# Shaping a minibinder against a Pseudomonas DUF1652 protein

Our target is a DUF1652 domain-containing protein from the Pseudomonas syringae group, possibly just one domain of it. Its binding site is a methionine-rich helical surface beside a short strand.

The target sequence: MYSKSDIQRVLETAFLPSRCECVVAENESFSVKLLNPDSGDIQLYVTGMPLAELSTSRSIARLVLSLKEQRDLMGQMSLSMRRMA

Our starting minibinder, 65 residues long: MKKEIEDYEEELKKLNKEIDKSSKLSKWLKKKLRTFLKQIINKLSKKEPSENIKEIIKIIKKFIN

Co-folded model of the target and the binder:
Amino acid sequence: MYSKSDIQRVLETAFLPSRCECVVAENESFSVKLLNPDSGDIQLYVTGMPLAELSTSRSIARLVLSLKEQRDLMGQMSLSMRRMA
Amino acid sequence: MKKEIEDYEEELKKLNKEIDKSSKLSKWLKKKLRTFLKQIINKLSKKEPSENIKEIIKIIKKFIN
């Protein structure tokens, strides 16, 4: 079984150099916020992930992949919007 | 061409609906993408065309599909 701190360590390592802030709410939902370490800007913010679904290394790997894909999309969109300016 | 701008506006409105329905996108990211699309539509209404609109649509469609 993975604790909040175990999951947090995995995410922190997987997303370096981004800063990872993780919270477990009372309804056992998991939230993660990825921050640019220099500017503090939010790169990605995901809430409402059921902690019970993060019970295996496979499910955690799927989460990491999904978060990387969403962060990459946000980064691509931000760059494209700046080029439009 | 005015028709080209109208085609992009319709495609962007359809993309908004696809974003809302997606299970791959977090609530926060849906909000961010909707904000970006509003900005794009506003630029189109001011007739400020950009080659980037096709790229933006492609990026979002690739992720959702």

The binder lays its second and third helices along target residues Q70 to M84, and also reaches target I42 to V46. All structures here are modeled, so every effect on binding is a prediction. Each mutant is built on the best design so far, the incumbent, and compared with it.

## 1. L33A/K43R

Binder L33 rests on target M77, while binder K43 lies against target M84 and hydrogen-bonds to its backbone. The prediction for L33A/K43R is strongly unfavorable. No reliable complex emerges. Alanine may leave a hollow beside the methionine, but we cannot separate that from the arginine's effect.

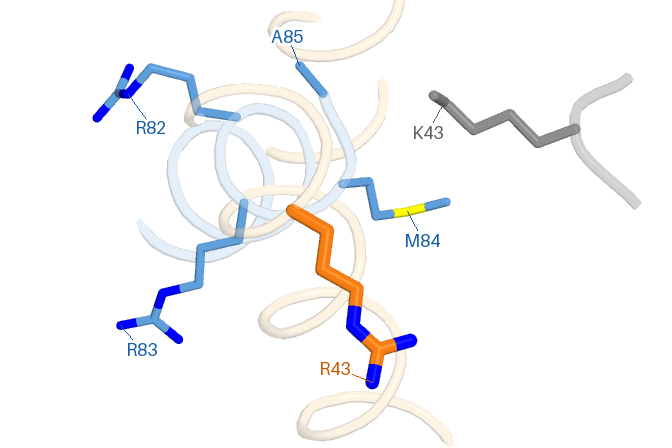
K43R laid onto the incumbent's pose near target R82 to A85, with the old side chain gray, the new one orange and target residues blue. In every panel, a dashed line is a polar contact in that particular model; the text counts only contacts that most of the models share.

## 2. W28V/I59N

Binder W28 spans target I42, Q43, L44, Y45 and M74, and binder I59 touches target Q76. The predicted effect of W28V/I59N on binding is severely detrimental. The binder's placement becomes uncertain. Valine probably cannot cover what the tryptophan ring does, though the polar asparagine may also contribute.

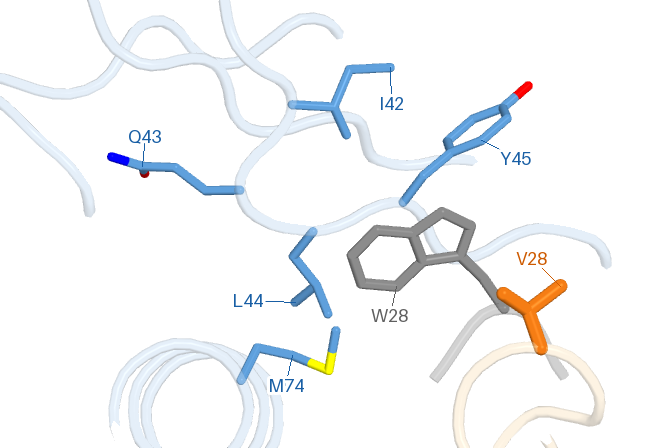
W28V beside target I42 to Y45 and M74.

## 3. W28L/F36L/N52W

Besides W28 at the target strand, we change binder F36, which contacts target M74, M77 and M81, and binder N52, next to target M84. Introducing W28L/F36L/N52W is expected to lower binding sharply. There is no trustworthy arrangement to inspect. Two aromatic rings go and a bulky one arrives elsewhere, and any of these could be responsible.

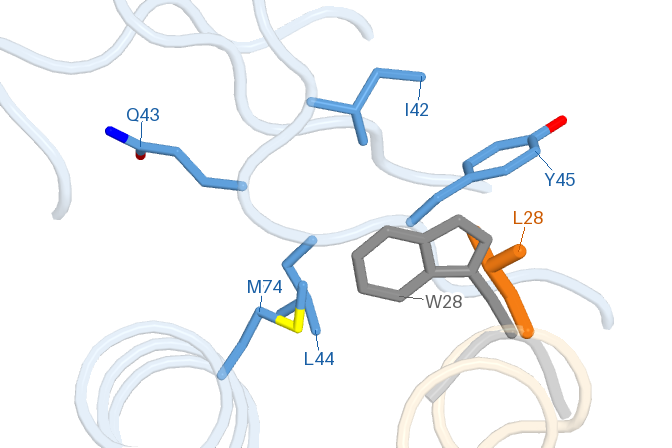
W28L superimposed on the incumbent's pose, with target I42 to Y45 and M74.

## 4. F36T

Now binder F36, with its three target methionines, changes alone. With F36T, the modeled association seems to deteriorate.

Threonine keeps target M77 and M81 but misses M74. Binder I56 gains target M81, and binder I59 gains target L73 and M77. However, binder I40 loses target M81, and binder S26 loses its hydrogen bonds to target Q70. A broad ring likely seats the binder on these flexible side chains better than a small polar group can.

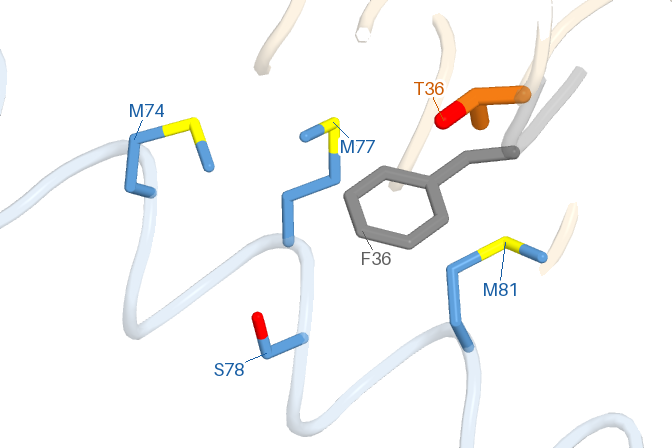
F36T among target M74, M77, S78 and M81.

## 5. L29Y/N52E

Binder L29 sits against target Q70 and M74, and binder N52 against target M84. Relative to the incumbent, L29Y/N52E weakens the predicted association. The model settles on no dependable binding mode. Tyrosine may crowd its site, although this pair cannot establish that.

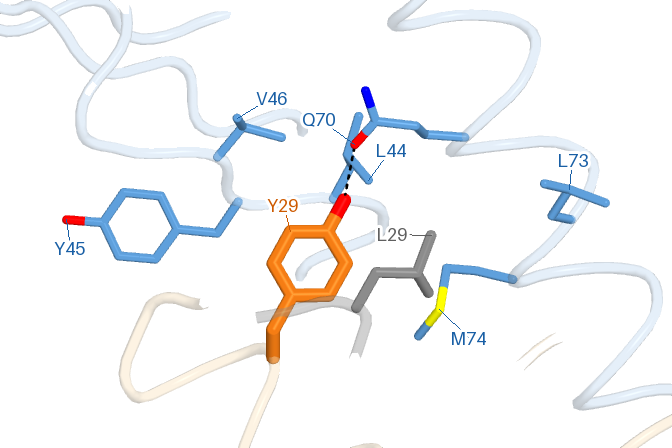
L29Y near target L44 to V46, Q70, L73 and M74.

## 6. I60Q

Binder I60 contacts target M77. For I60Q, the computed verdict is very unfavorable. The complex is no longer well defined. Since binder L33, F36 and I56 also gather around M77, glutamine probably puts an amide into a greasy cluster with few hydrogen-bonding partners.

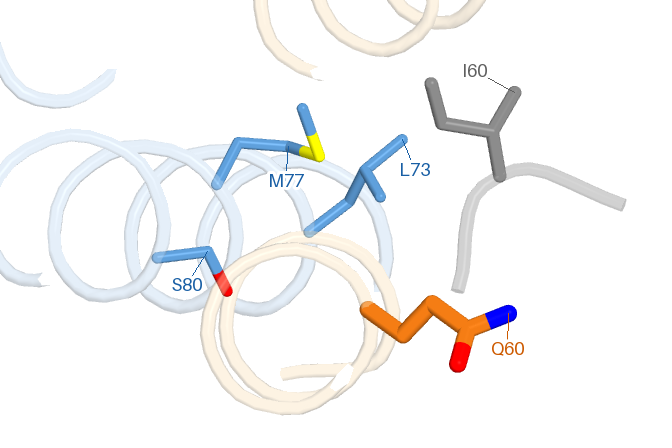
I60Q placed on the incumbent's pose, with target L73, M77 and S80.

## 7. I40W/E55D/I56Q

Binder I40 touches target M81 and M84, binder E55 forms a salt bridge with target R83, and binder I56 meets target M77 and S80. The effect of I40W/E55D/I56Q on modeled binding is detrimental. We get no credible docking. Added bulk, a shorter acid and a polar replacement for isoleucine are all plausible causes.

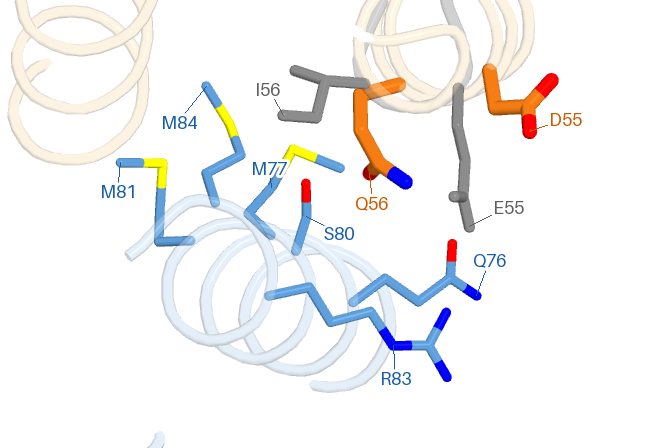
I56Q and E55D facing target Q76, M77, S80, M81, R83 and M84.

## 8. L29H

We return to binder L29, against target Q70 and M74. Introducing L29H is predicted to lower binding.

Histidine only grazes those two residues and target L44 to V46. Binder S26 loses target V46 and its hydrogen bonds to target Q70. New contacts from binder I56, I59 and K62, to target M81, M77 and L73 respectively, apparently do not compensate. As may be true of tyrosine, a ring with polar character seems a poor fit here.

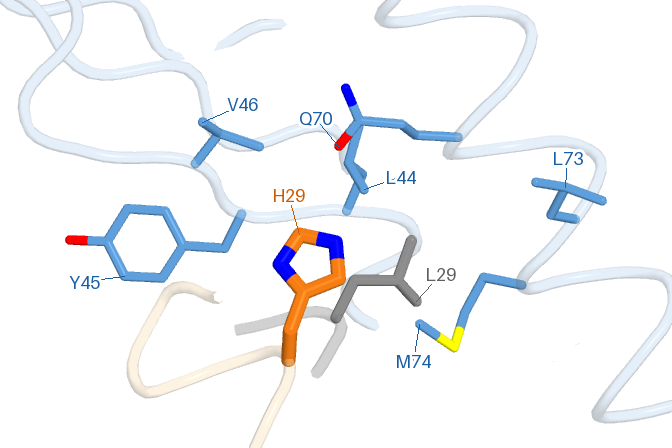
L29H beside target L44 to V46, Q70, L73 and M74.

## 9. L29G/K43T

These mutations replace binder L29, on target Q70 and M74, and binder K43, on target M84. With L29G/K43T, the computed association seems to deteriorate badly. The binder's position is unresolved. Glycine removes a hydrophobic side chain and may loosen the helix, while threonine lacks lysine's reach. Either could matter.

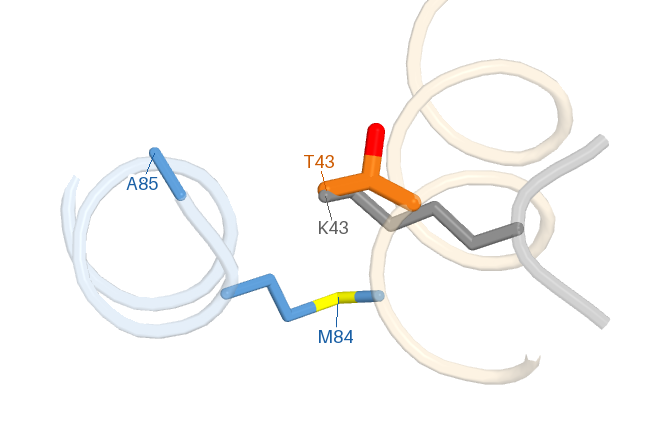
K43T overlaid on the incumbent's pose, next to target M84 and A85.

## 10. E55Q

Binder E55 pairs with target R83. Relative to the incumbent, E55Q greatly weakens the predicted association. No convincing complex forms in the model. Glutamine is nearly the same size but neutral, so the charge probably matters, whether through that salt bridge or within the binder itself.

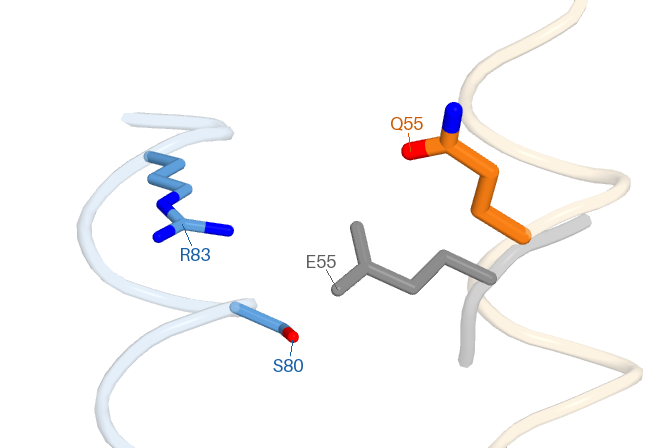
E55Q set onto the incumbent's pose, with target S80 and R83.

## 11. L29V

Once more we take binder L29, which contacts target Q70 and M74. For L29V, the prediction is favorable, and this mutant becomes the incumbent.

Valine keeps the same partners, so the contacts do not explain the gain. Considering tyrosine, histidine and glycine as well, we can tentatively infer that this spot suits a compact, nonpolar side chain.

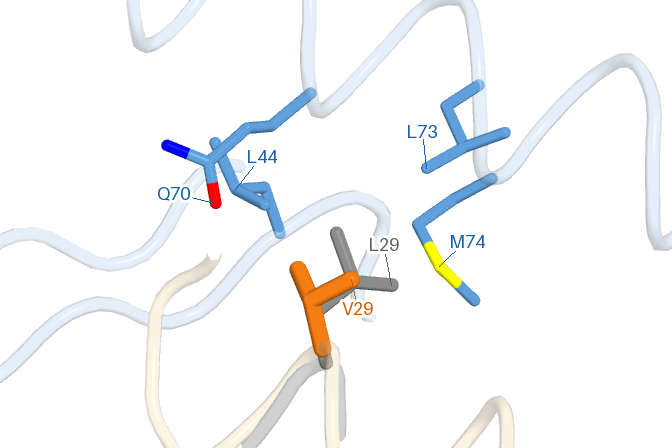
L29V against target L44, Q70, L73 and M74.

## 12. K24M

Binder K24, in a loop, just brushes target Q70. The effect of K24M on binding is predicted to be detrimental.

Methionine only skims target E69 and Q70, and binder F63 loses its contact with Q70. Perhaps giving up a positive charge near the acidic E69 costs something that so little hydrophobic contact cannot repay.

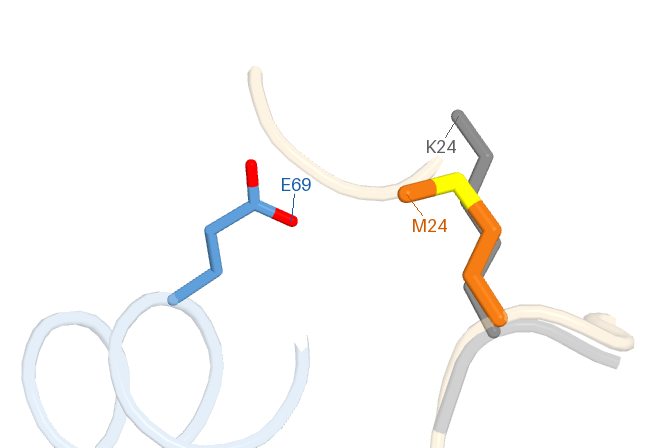
K24M near target E69.

## 13. N52E/F63A

In the incumbent, binder N52 touches target M84 and hydrogen-bonds to the backbone of target S80. Binder F63 lies on target E69, Q70 and L73. Introducing N52E/F63A is expected to raise binding, and we carry both mutations forward.

Binder E52 lies against target R83 and M84, while binder A63 keeps only target L73. Binder L25 gains target Q70, and binder I53 gains target M84. Binder I56 loses M84, and the salt bridge from binder E55 to target R83 disappears, so that bridge is apparently dispensable here.

An acid near arginine may help, or removing the ring may let the binder settle. Neither mutation is isolated. N52E also appears in mutant 5, which hints that the tyrosine was the trouble there, though the backgrounds differ.

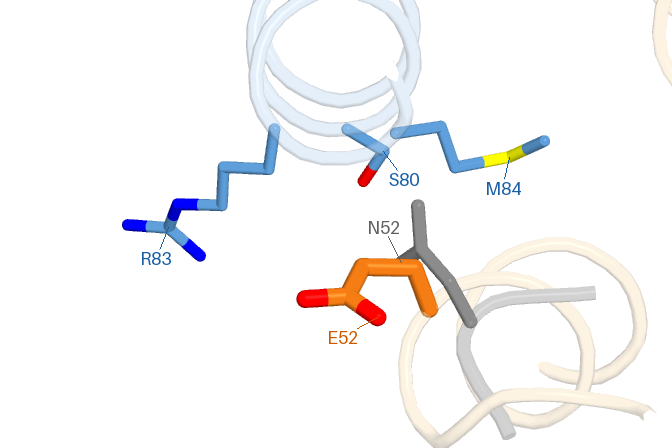
N52E alongside target S80, R83 and M84.

## 14. I40V/K43Y

Binder I40 contacts target M81 and M84, and binder K43 now simply rests on M84. With I40V/K43Y, the predicted association seems to hold about level, and the incumbent stays.

Both new side chains touch target M84, but valine misses M81. Binder I56 trades target M77 for M84, binder I59 gains M77, and binder F36 and I53 lose target M74 and M84 respectively. These shifts may roughly cancel.

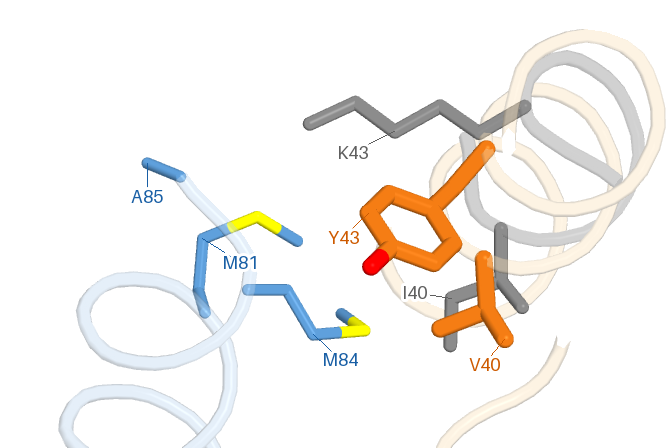
I40V and K43Y near target M81, M84 and A85.

## 15. W28V/K43W/E52W

Binder W28 covers target I42 to Y45 and M74. Binder K43 and E52 both touch target M84, and E52 also meets target R83. Relative to the incumbent, W28V/K43W/E52W drastically weakens the modeled association.

The docking is too uncertain to read. Two tryptophans may crowd M84. Every mutant lacking W28 also fares very poorly, although each carries other mutations.

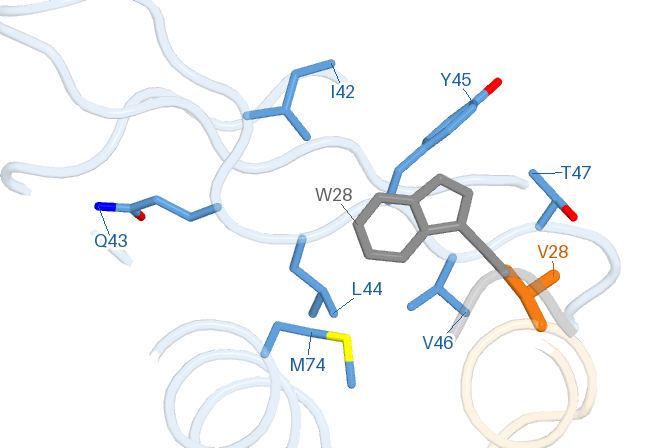
W28V opposite target I42 to T47 and M74.

## 16. I40V/K47G/K54E

Binder I40 sits on target M81 and M84. Binder K47, in a loop, and K54, in the third helix, have no persistent target contact. For I40V/K47G/K54E, the computed result is favorable, and all three are kept.

Valine retains both methionines, G47 and E54 still make no lasting contact, and binder I53 loses target M84. The contacts offer no clear explanation. Loop flexibility or charge balance might contribute, and we cannot credit valine alone.

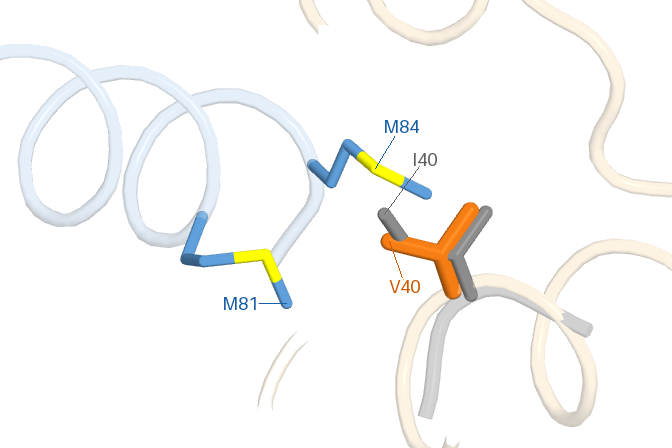
I40V against target M81 and M84.

## What this target wants

Our best design is mutant 16, carrying L29V/I40V/K47G/N52E/K54E/F63A. Its predicted binding is far better than the starting design's, with a confidently modeled interface.

Its sequence: MKKEIEDYEEELKKLNKEIDKSSKLSKWVKKKLRTFLKQVINKLSKGEPSEEIEEIIKIIKKAIN

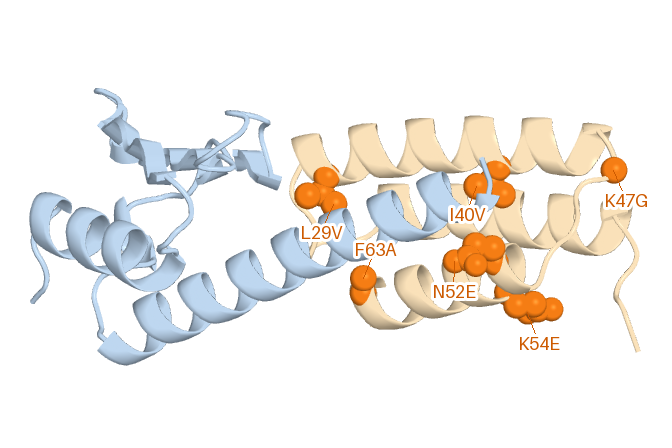
The final complex, with the target pale blue, the binder pale orange and side chains that differ from the start as orange spheres.

The predictions favor hydrophobic cover for target M74, M77, M81 and M84. On the binder, that means an aromatic ring at 36 and aliphatic side chains at 33, 40, 56 and 60, with single mutations supporting 36 and 60. They also favor keeping binder W28 across the target strand, and a compact valine at binder 29 beside target Q70 and M74.

At the edges, the favored design hydrogen-bonds to target Q70 through the backbone of binder K24 and S26. It places binder E52 against target R83, hydrogen-bonded to target S80, and needs only alanine at binder 63.

The predictions argue against polar replacements at binder 36 and 60, histidine at 29, methionine at 24 and neutralizing E55. Less certainly, because these come only in combinations, they discourage shrinking W28 or L33, tyrosine or glycine at 29, and adding tryptophans around target M84.